A tryptophan was the bulkiest residue of this site, set on a helix among mostly nonpolar side chains with acidic residues nearby. The target was the SIS domain of a putative glutamine--fructose-6-phosphate aminotransferase from Saccharomyces cerevisiae, and the binder was a 116-residue nanobody.

Target sequence: WLTELRRAKRIIMIASKASFHSCLAARPIFEELMEVPVNVELALDFVDRNCCIFRNDVCIFVSRSGETTDTINALNYCIKKEAVTIGVVNCSGSSISRFTHCGVHTNTGPEKGIATTKSYTSQYIALVMIALWMSEDLVS

Starting nanobody: EVQLVESGGGLVQPGRSLTLSCAASGFTDDDYLMGWYRQAPGKQRELVAAIFLDVTDYADSVKGRFTISRDNAKNSIYLQMNSLRPEDTALYYCAALDLDTGRRYWGQGTQVTVSS

Computed backbone of the complex, before any changes:
Amino acid sequence: WLTELRRAKRIIMIASKASFHSCLAARPIFEELMEVPVNVELALDFVDRNCCIFRNDVCIFVSRSGETTDTINALNYCIKKEAVTIGVVNCSGSSISRFTHCGVHTNTGPEKGIATTKSYTSQYIALVMIALWMSEDLVS
Amino acid sequence: EVQLVESGGGLVQPGRSLTLSCAASGFTDDDYLMGWYRQAPGKQRELVAAIFLDVTDYADSVKGRFTISRDNAKNSIYLQMNSLRPEDTALYYCAALDLDTGRRYWGQGTQVTVSS
Repeated sequence: WLTELRRAKRIIMIASKASFHSCLAARPIFEELMEVPVNVELALDFVDRNCCIFRNDVCIFVSRSGETTDTINALNYCIKKEAVTIGVVNCSGSSISRFTHCGVHTNTGPEKGIATTKSYTSQYIALVMIALWMSEDLVS
Repeated sequence: EVQLVESGGGLVQPGRSLTLSCAASGFTDDDYLMGWYRQAPGKQRELVAAIFLDVTDYADSVKGRFTISRDNAKNSIYLQMNSLRPEDTALYYCAALDLDTGRRYWGQGTQVTVSS
């Protein structure tokens, strides 16, 4: 998948709730590292709009549980459009982890109630690590 | 100018442990993500561990075996590598990413060889 990921012409980050805000926080540095447009979408709105998916799009799904219904629906939409998909989840056995082409696990503990700073920062760092991995020059 | 100097590489037997150190200088603020990369012969360089503030993350291949840590007083980061395997053999690089500009800085690398 690495060759396909490094050919990306656009990144689409798809999430709900607190994970959406982690994506918004990571977008500027992700754009700087990748030098391609980065869109951040609410999962429900993304599916409802029937957003265009182009051949060289890479879709990143951010969900702490990996079981967020709206995010799973968006994932299925992107897979049907044959986009390359990346998951950022805490749970390795989750639906998003299992059905994305590749992924990063945040390994934060269970959360109750409103999302914490630890979950937000872990998702942010995971997104930055993905950008570093995708933008890596093999020689330098 | 940001400078990174690695140390602690060497030859070790499988199943043993090794600690890498990276001394950093020239930082203007705290907005740097620090990390360790590795490049094995004939392979692509890969990010294995990263740290920003108190938050860490790891590549799946090293998760549970490697631990990145930071000592702010010494301006240093460390990679504790446990349960080493022959496939961990690589040149290990310390790296810093300026989160404001996206500029990356690299050390010279330190060799880790895991062989019986």

All structures and outcomes here were computed, and none was checked by experiment. Residues are numbered sequentially along each chain, without an antibody scheme. Each variant was compared with its parent, the best design at that point.

## Variant 1: Y58M and R104T

Y58M in CDR2 and R104T in CDR3 left the ranking about the same. In the parent, Y58 grazed target M129, while R104 lay against target L132 and formed a salt bridge with E136. The variant could not be placed reliably on the target, so its contacts offered no explanation. The starting design remained the parent.

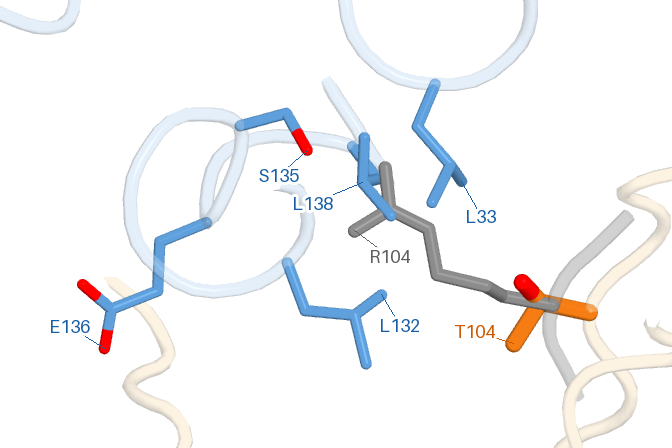
R104T near target L132 and E136, with the old side chain in gray, the new one in orange and target residues in blue. The close-ups each come from a single predicted structure, whose polar contacts are dashed; only those that persist from model to model count as bonds in the text.

## Variant 2: F52L and L97F

F52L in CDR2 with L97F in CDR3 was predicted to be harmless but brought no gain, and was not kept. F52 had rested on target I125, and L97 on target L33 and L132. Both swaps preserved nonpolar character, but the pose was too uncertain to show how they fitted.

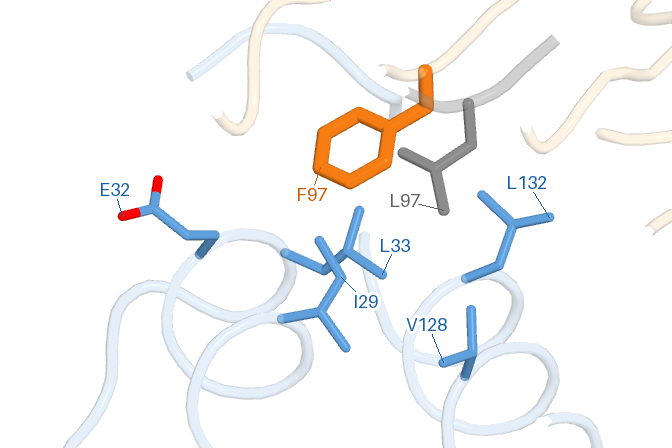
L97F beside target I29, L33, V128 and L132.

## Variant 3: D57S and G102A

With D57S in CDR2 and G102A in CDR3, the modelled interface improved, and both mutations were carried forward. S57 kept the aspartate's contact with target M129 and added a hydrogen bond to W133. A102 packed against target E32, where glycine had only brushed I29, E32 and L33.

The pose also shifted. Binder L33 moved from target I125 and V128 to M129 and L132, binder A59 reached target W133, and binder Q44 lost its hydrogen bond to target R6. Removing a charge beside methionine and adding a methyl group at the edge could both have helped, but their effects were not separated.

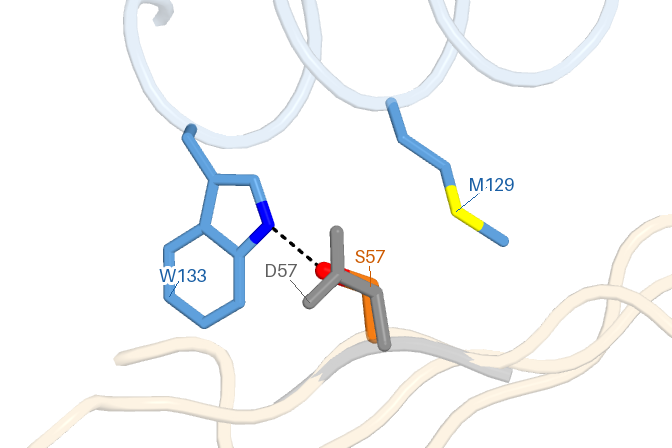
D57S with target M129 and W133, the old binder laid onto the new pose.

## Variant 4: L33V and F52G

The variant carrying L33V in CDR1 and F52G in CDR2 ranked better and became the parent. V33 sat against target I125, whereas the leucine had touched M129 and L132. Removing the F52 ring, which had rested on target I125, left only faint contact with I125 and M129.

Neighbouring binder residues joined in: L53 met target T121 and I125, and D54 hydrogen-bonded to target S122, although S57 lost target M129. The smaller side chains may together have let CDR2 settle against the helix.

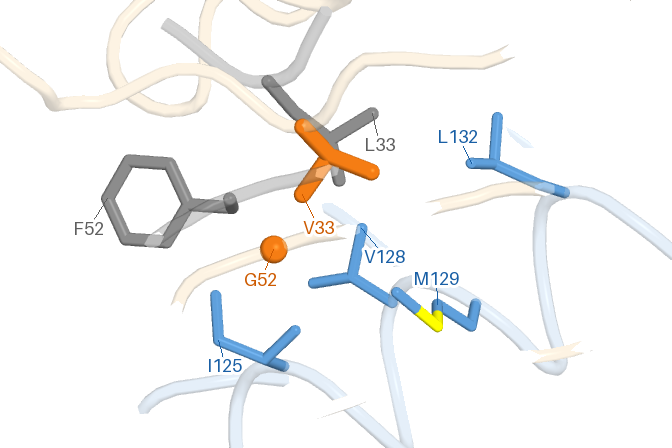
L33V and F52G facing target I125, V128, M129 and L132.

## Variant 5: G52D and V55Y

G52D and V55Y, both in CDR2, made the modelled interface deteriorate sharply and were discarded. G52 had lain close to target I125 and M129, and V55 had nestled among target S122, I125, A126 and M129. No reliable pose emerged for the variant. A carboxylate beside this nonpolar patch, a rigid ring at position 55, or both may have disrupted the fit.

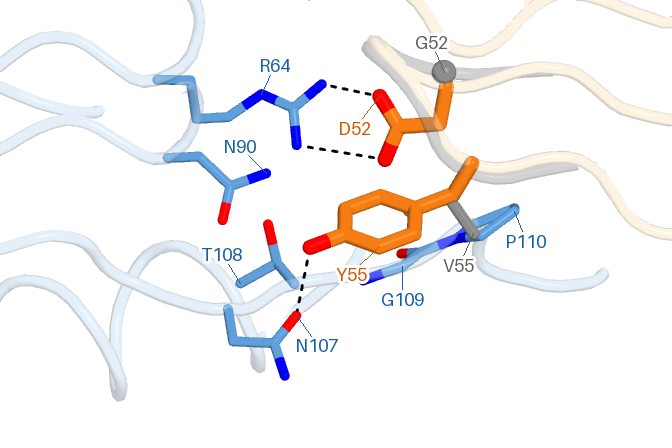
V55Y and G52D with target R64, N90 and N107 to P110, the old binder laid onto the new pose.

## Variant 6: T28P and V55R

T28P in CDR1 and V55R in CDR2 ranked level with the parent, which was retained. Position 28 made no lasting target contact in either form. R55 still lay along target I125, A126 and M129, presumably through its aliphatic stem, and hydrogen-bonded to the H105 backbone. Binder D29 and D31 gained salt bridges to target K118, while binder V33 lost target I125 and L53 lost both T121 and I125. The polar gains may have offset the lost packing.

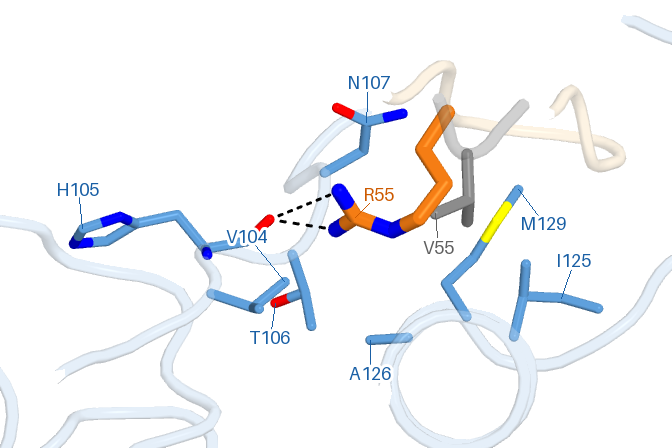
V55R among target H105, I125, A126 and M129.

## Variant 7: D54Y and V55Q

The CDR2 pair D54Y and V55Q made little predicted difference and was not adopted. Y54 traded the aspartate's hydrogen bond to target S122 for packing and a hydrogen bond at K118. Q55 took over the bond to target S122 and kept I125 and M129, though not A126. Among other changes, the backbone of binder L99 bonded to target Y124, while binder A50 and L53 lost their packing. Contacts seemed to be redistributed without net benefit.

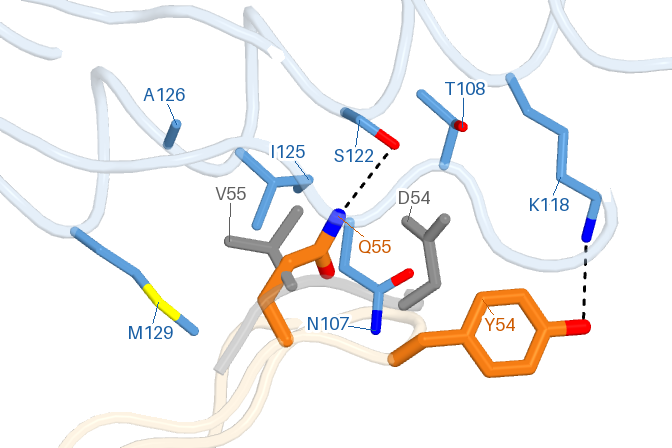
V55Q and D54Y near target K118, S122, I125 and M129.

## Variant 8: V55I and S57D

V55I and S57D in CDR2 were predicted to be neutral, so the parent stood. I55 touched the same target residues as valine. D57 gave up the serine's hydrogen bond and packing with target W133 and merely skimmed V104 and M129. Binder A59 also lost that tryptophan, while binder V33, L47 and D54 gained packing elsewhere. Since restoring aspartate cost nothing evident here, the gain in variant 3 could not safely be credited to serine alone.

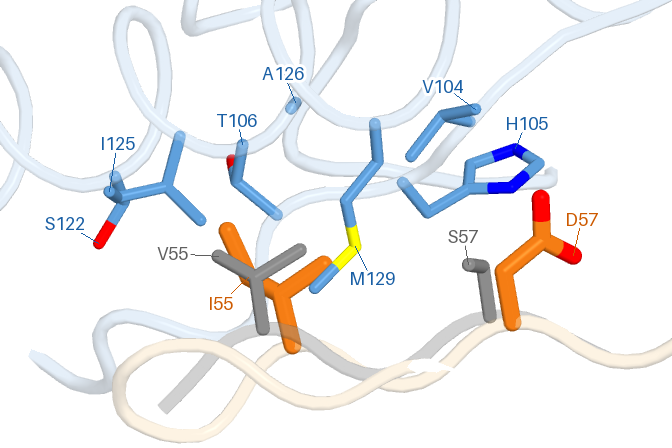
V55I and S57D beside target V104, S122, I125, A126 and M129.

## Variant 9: D54E and V55I

Combining D54E with V55I left the modelled interface about as good as before, and neither mutation was kept. The longer E54 formed a salt bridge with target K118 in place of the hydrogen bond to S122, while I55 again matched valine's contacts. Binder L47 gained target E136, and binder A50 lost target M129. One polar contact apparently substituted for the other.

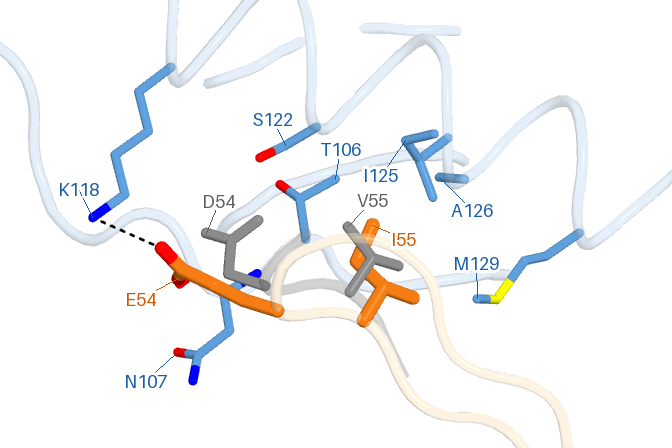
V55I and D54E with target K118, S122, I125 and M129.

## Variant 10: L99N and R104N

L99N and R104N in CDR3 were predicted to be harmful and were dropped. L99 had spanned target I29, Y124 and V128, but asparagine reached only I29. In this parent R104 hydrogen-bonded to target S135 and lay against V139, which N104 scarcely reached. Binder L97 also lost target L33 and L132, and binder A102 lost target I29, despite gains outside CDR3.

An amide is a poor match for a nonpolar patch, making L99N a plausible cause. R104 had been replaced without penalty in variant 1, but on a different parent, so its share remained uncertain.

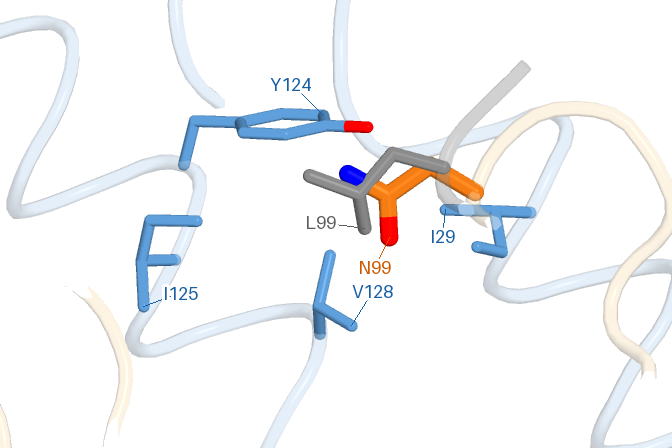
L99N facing target I29, Y124, I125 and V128.

## Variant 11: L53G and V55L

L53G with V55L in CDR2 ranked slightly better, giving a new parent. G53 gave up the leucine's contacts with target T121 and I125. L55 held target I125, A126 and M129 and reached T106 instead of S122. Binder L47 gained target E136, whereas binder A50, D54 and L99 lost their respective contacts with target M129, S122 and I29. A more flexible loop may have helped seat L55, but the contacts did not clearly explain the small gain.

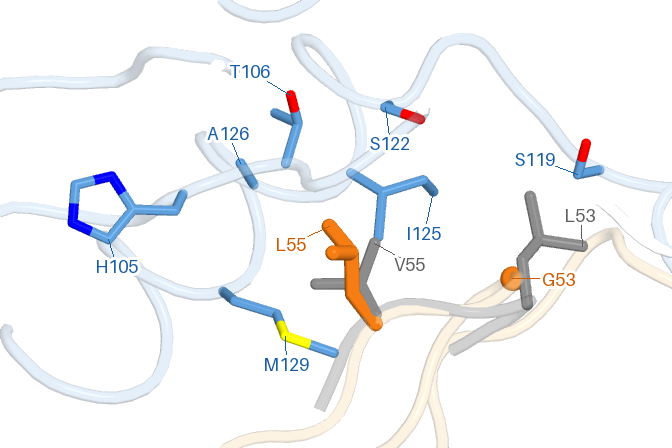
V55L and L53G near target T106, S122, I125, A126 and M129.

## Variant 12: D54G and D100N

After D54G in CDR2 and D100N in CDR3, the ranking hardly moved and the parent was kept. Neither aspartate had a persistent target contact. G54 brushed target E111 and K112, and N100 hydrogen-bonded to target Y120. In the framework, Y37 gained a hydrogen bond to target D137 and E46 was no longer close to the like charge of target E136, but L47 lost its hold on E136. These changes may have cancelled out.

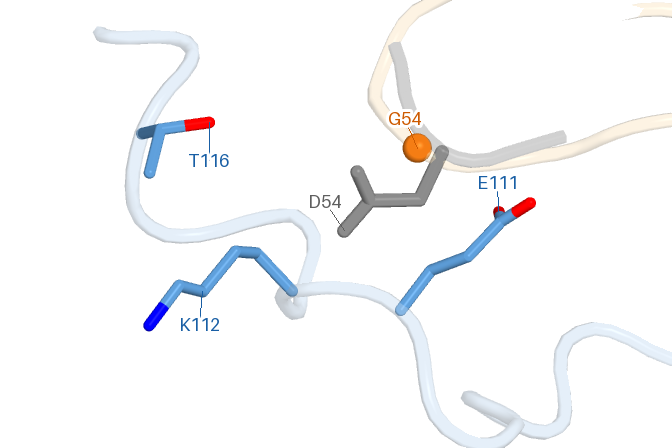
D54G with target E111, K112 and T116.

## Variant 13: V33Y and A102W

V33Y in CDR1 and A102W in CDR3 ranked far worse and were rejected. V33 had fitted against target I125 and L132, and A102 against target I29 and E32. The variant had no dependable pose. Large rings in place of small side chains may have held the surfaces apart, though either mutation could have been responsible.

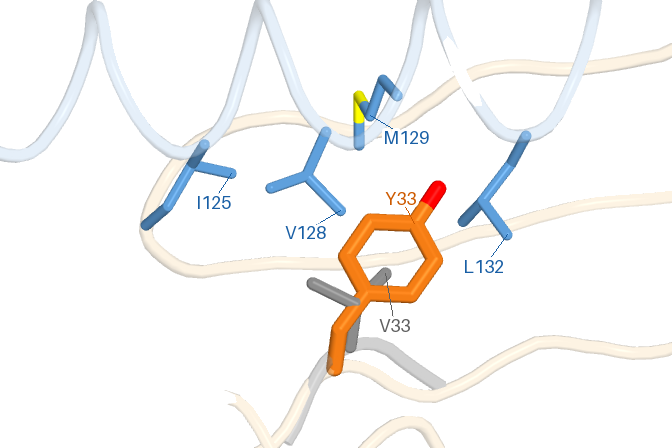
V33Y beside target I125, V128, M129 and L132.

## Variant 14: D30N and Y32Q

The CDR1 mutations D30N and Y32Q were predicted to be harmless, without displacing the parent. Neither position engaged the target steadily before or after, consistent with the flat outcome. Elsewhere, binder T56 picked up target N107 and T108, binder Y37 met target V139, and binder L99 lost target Y124.

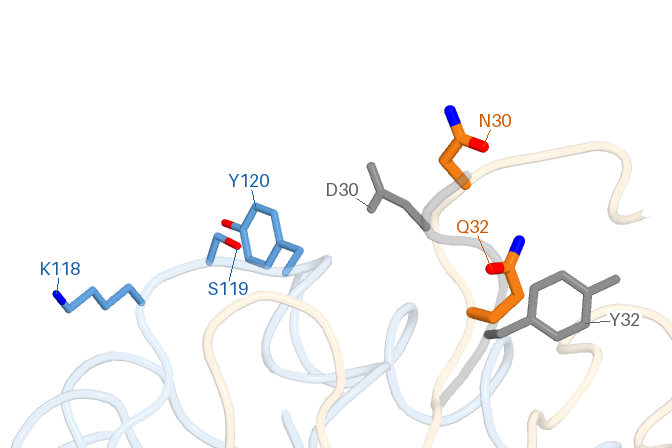
D30N and Y32Q with target K118, S119 and Y120.

## Variant 15: A59M and A102I

With A59M in CDR2 and A102I in CDR3, the modelled interface held steady and the parent stayed. M59 lay on target W133 as alanine had, and I102 added target P28 to I29 and E32. Binder V33, Y37 and A50 gained packing, but binder L97 lost target I29 and L33. Both positions seemed to have room for larger nonaromatic side chains, with no net reward.

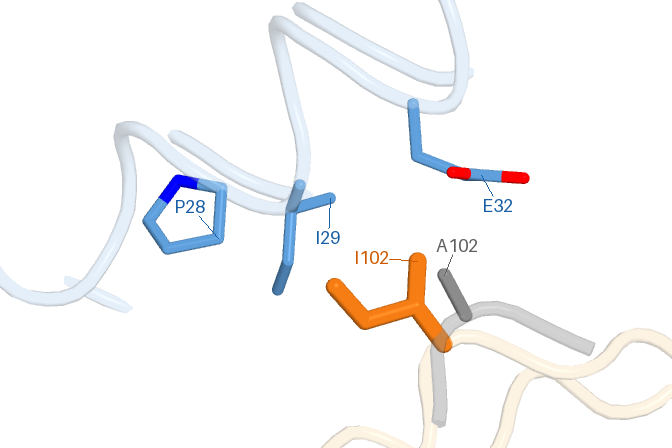
A102I against target P28, I29 and E32.

## Variant 16: D30N and D54E

D30N in CDR1 and D54E in CDR2 ranked alongside the parent and were not carried forward. Position 30 still had no stable target contact, and E54 only grazed target T108. New hydrogen bonds from binder R45 to target S140 and from binder D100 to target Y120 brought no evident benefit.

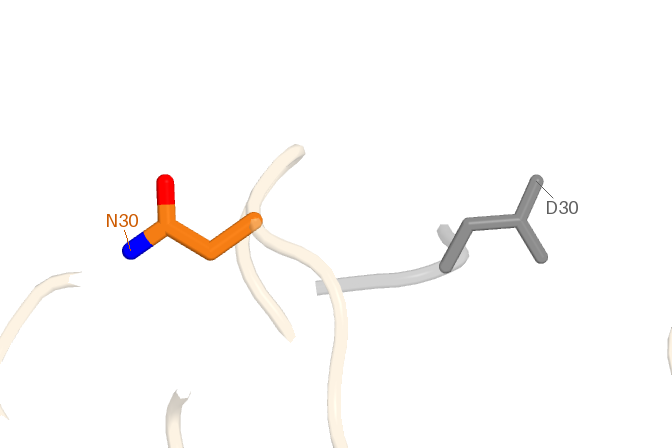
D30N with the old binder laid onto the new pose and no target residue near enough to draw.

## The final design and what the target favored

The best design was variant 11, carrying L33V, F52G, L53G, V55L, D57S and G102A. It ranked far better than the start, and its interface was predicted with moderate confidence.

Final sequence: EVQLVESGGGLVQPGRSLTLSCAASGFTDDDYVMGWYRQAPGKQRELVAAIGGDLTSYADSVKGRFTISRDNAKNSIYLQMNSLRPEDTALYYCAALDLDTARRYWGQGTQVTVSS

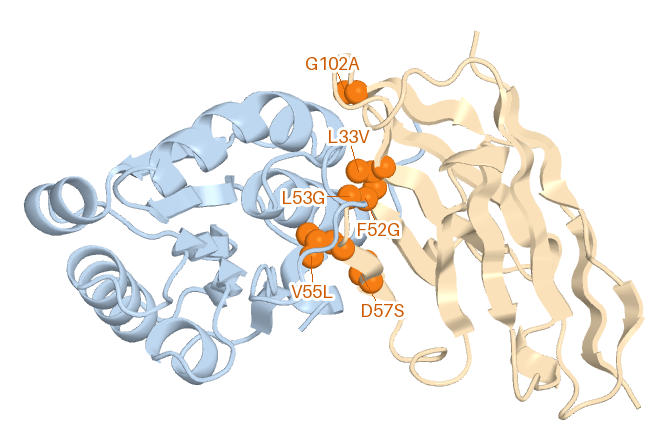
The whole final complex, with the target in pale blue, the binder in pale orange and side chains that differ from the start as orange spheres.

The predictions favored small to medium aliphatic side chains along the target's nonpolar helical face. Binder V33 covered target I125 and L132, and binder L55 covered target T106, I125, A126 and M129. From CDR3, L97 met target I29, L33 and L132, L99 met target Y124 and V128, and A102 met target I29 and E32. Target W133 was surrounded by binder L47, A59 and the hydrogen-bonding S57, with L47 also making a backbone hydrogen bond to target E136.

The preferred CDR2 had glycines at 52 and 53, although all mutations came in pairs and individual contributions remained inferences. Position 55 tolerated isoleucine, glutamine and arginine, each of which kept contact with target I125 and M129. Variants that added salt bridges or hydrogen bonds to target K118 or Y120 ranked no better.

The combinations to avoid, as predicted, were aspartate at 52 with tyrosine at 55, large aromatics at 33 and 102, and asparagines at 99 and 104. Overall, the models favored a compact, largely nonpolar binder surface with its CDR3 leucines intact.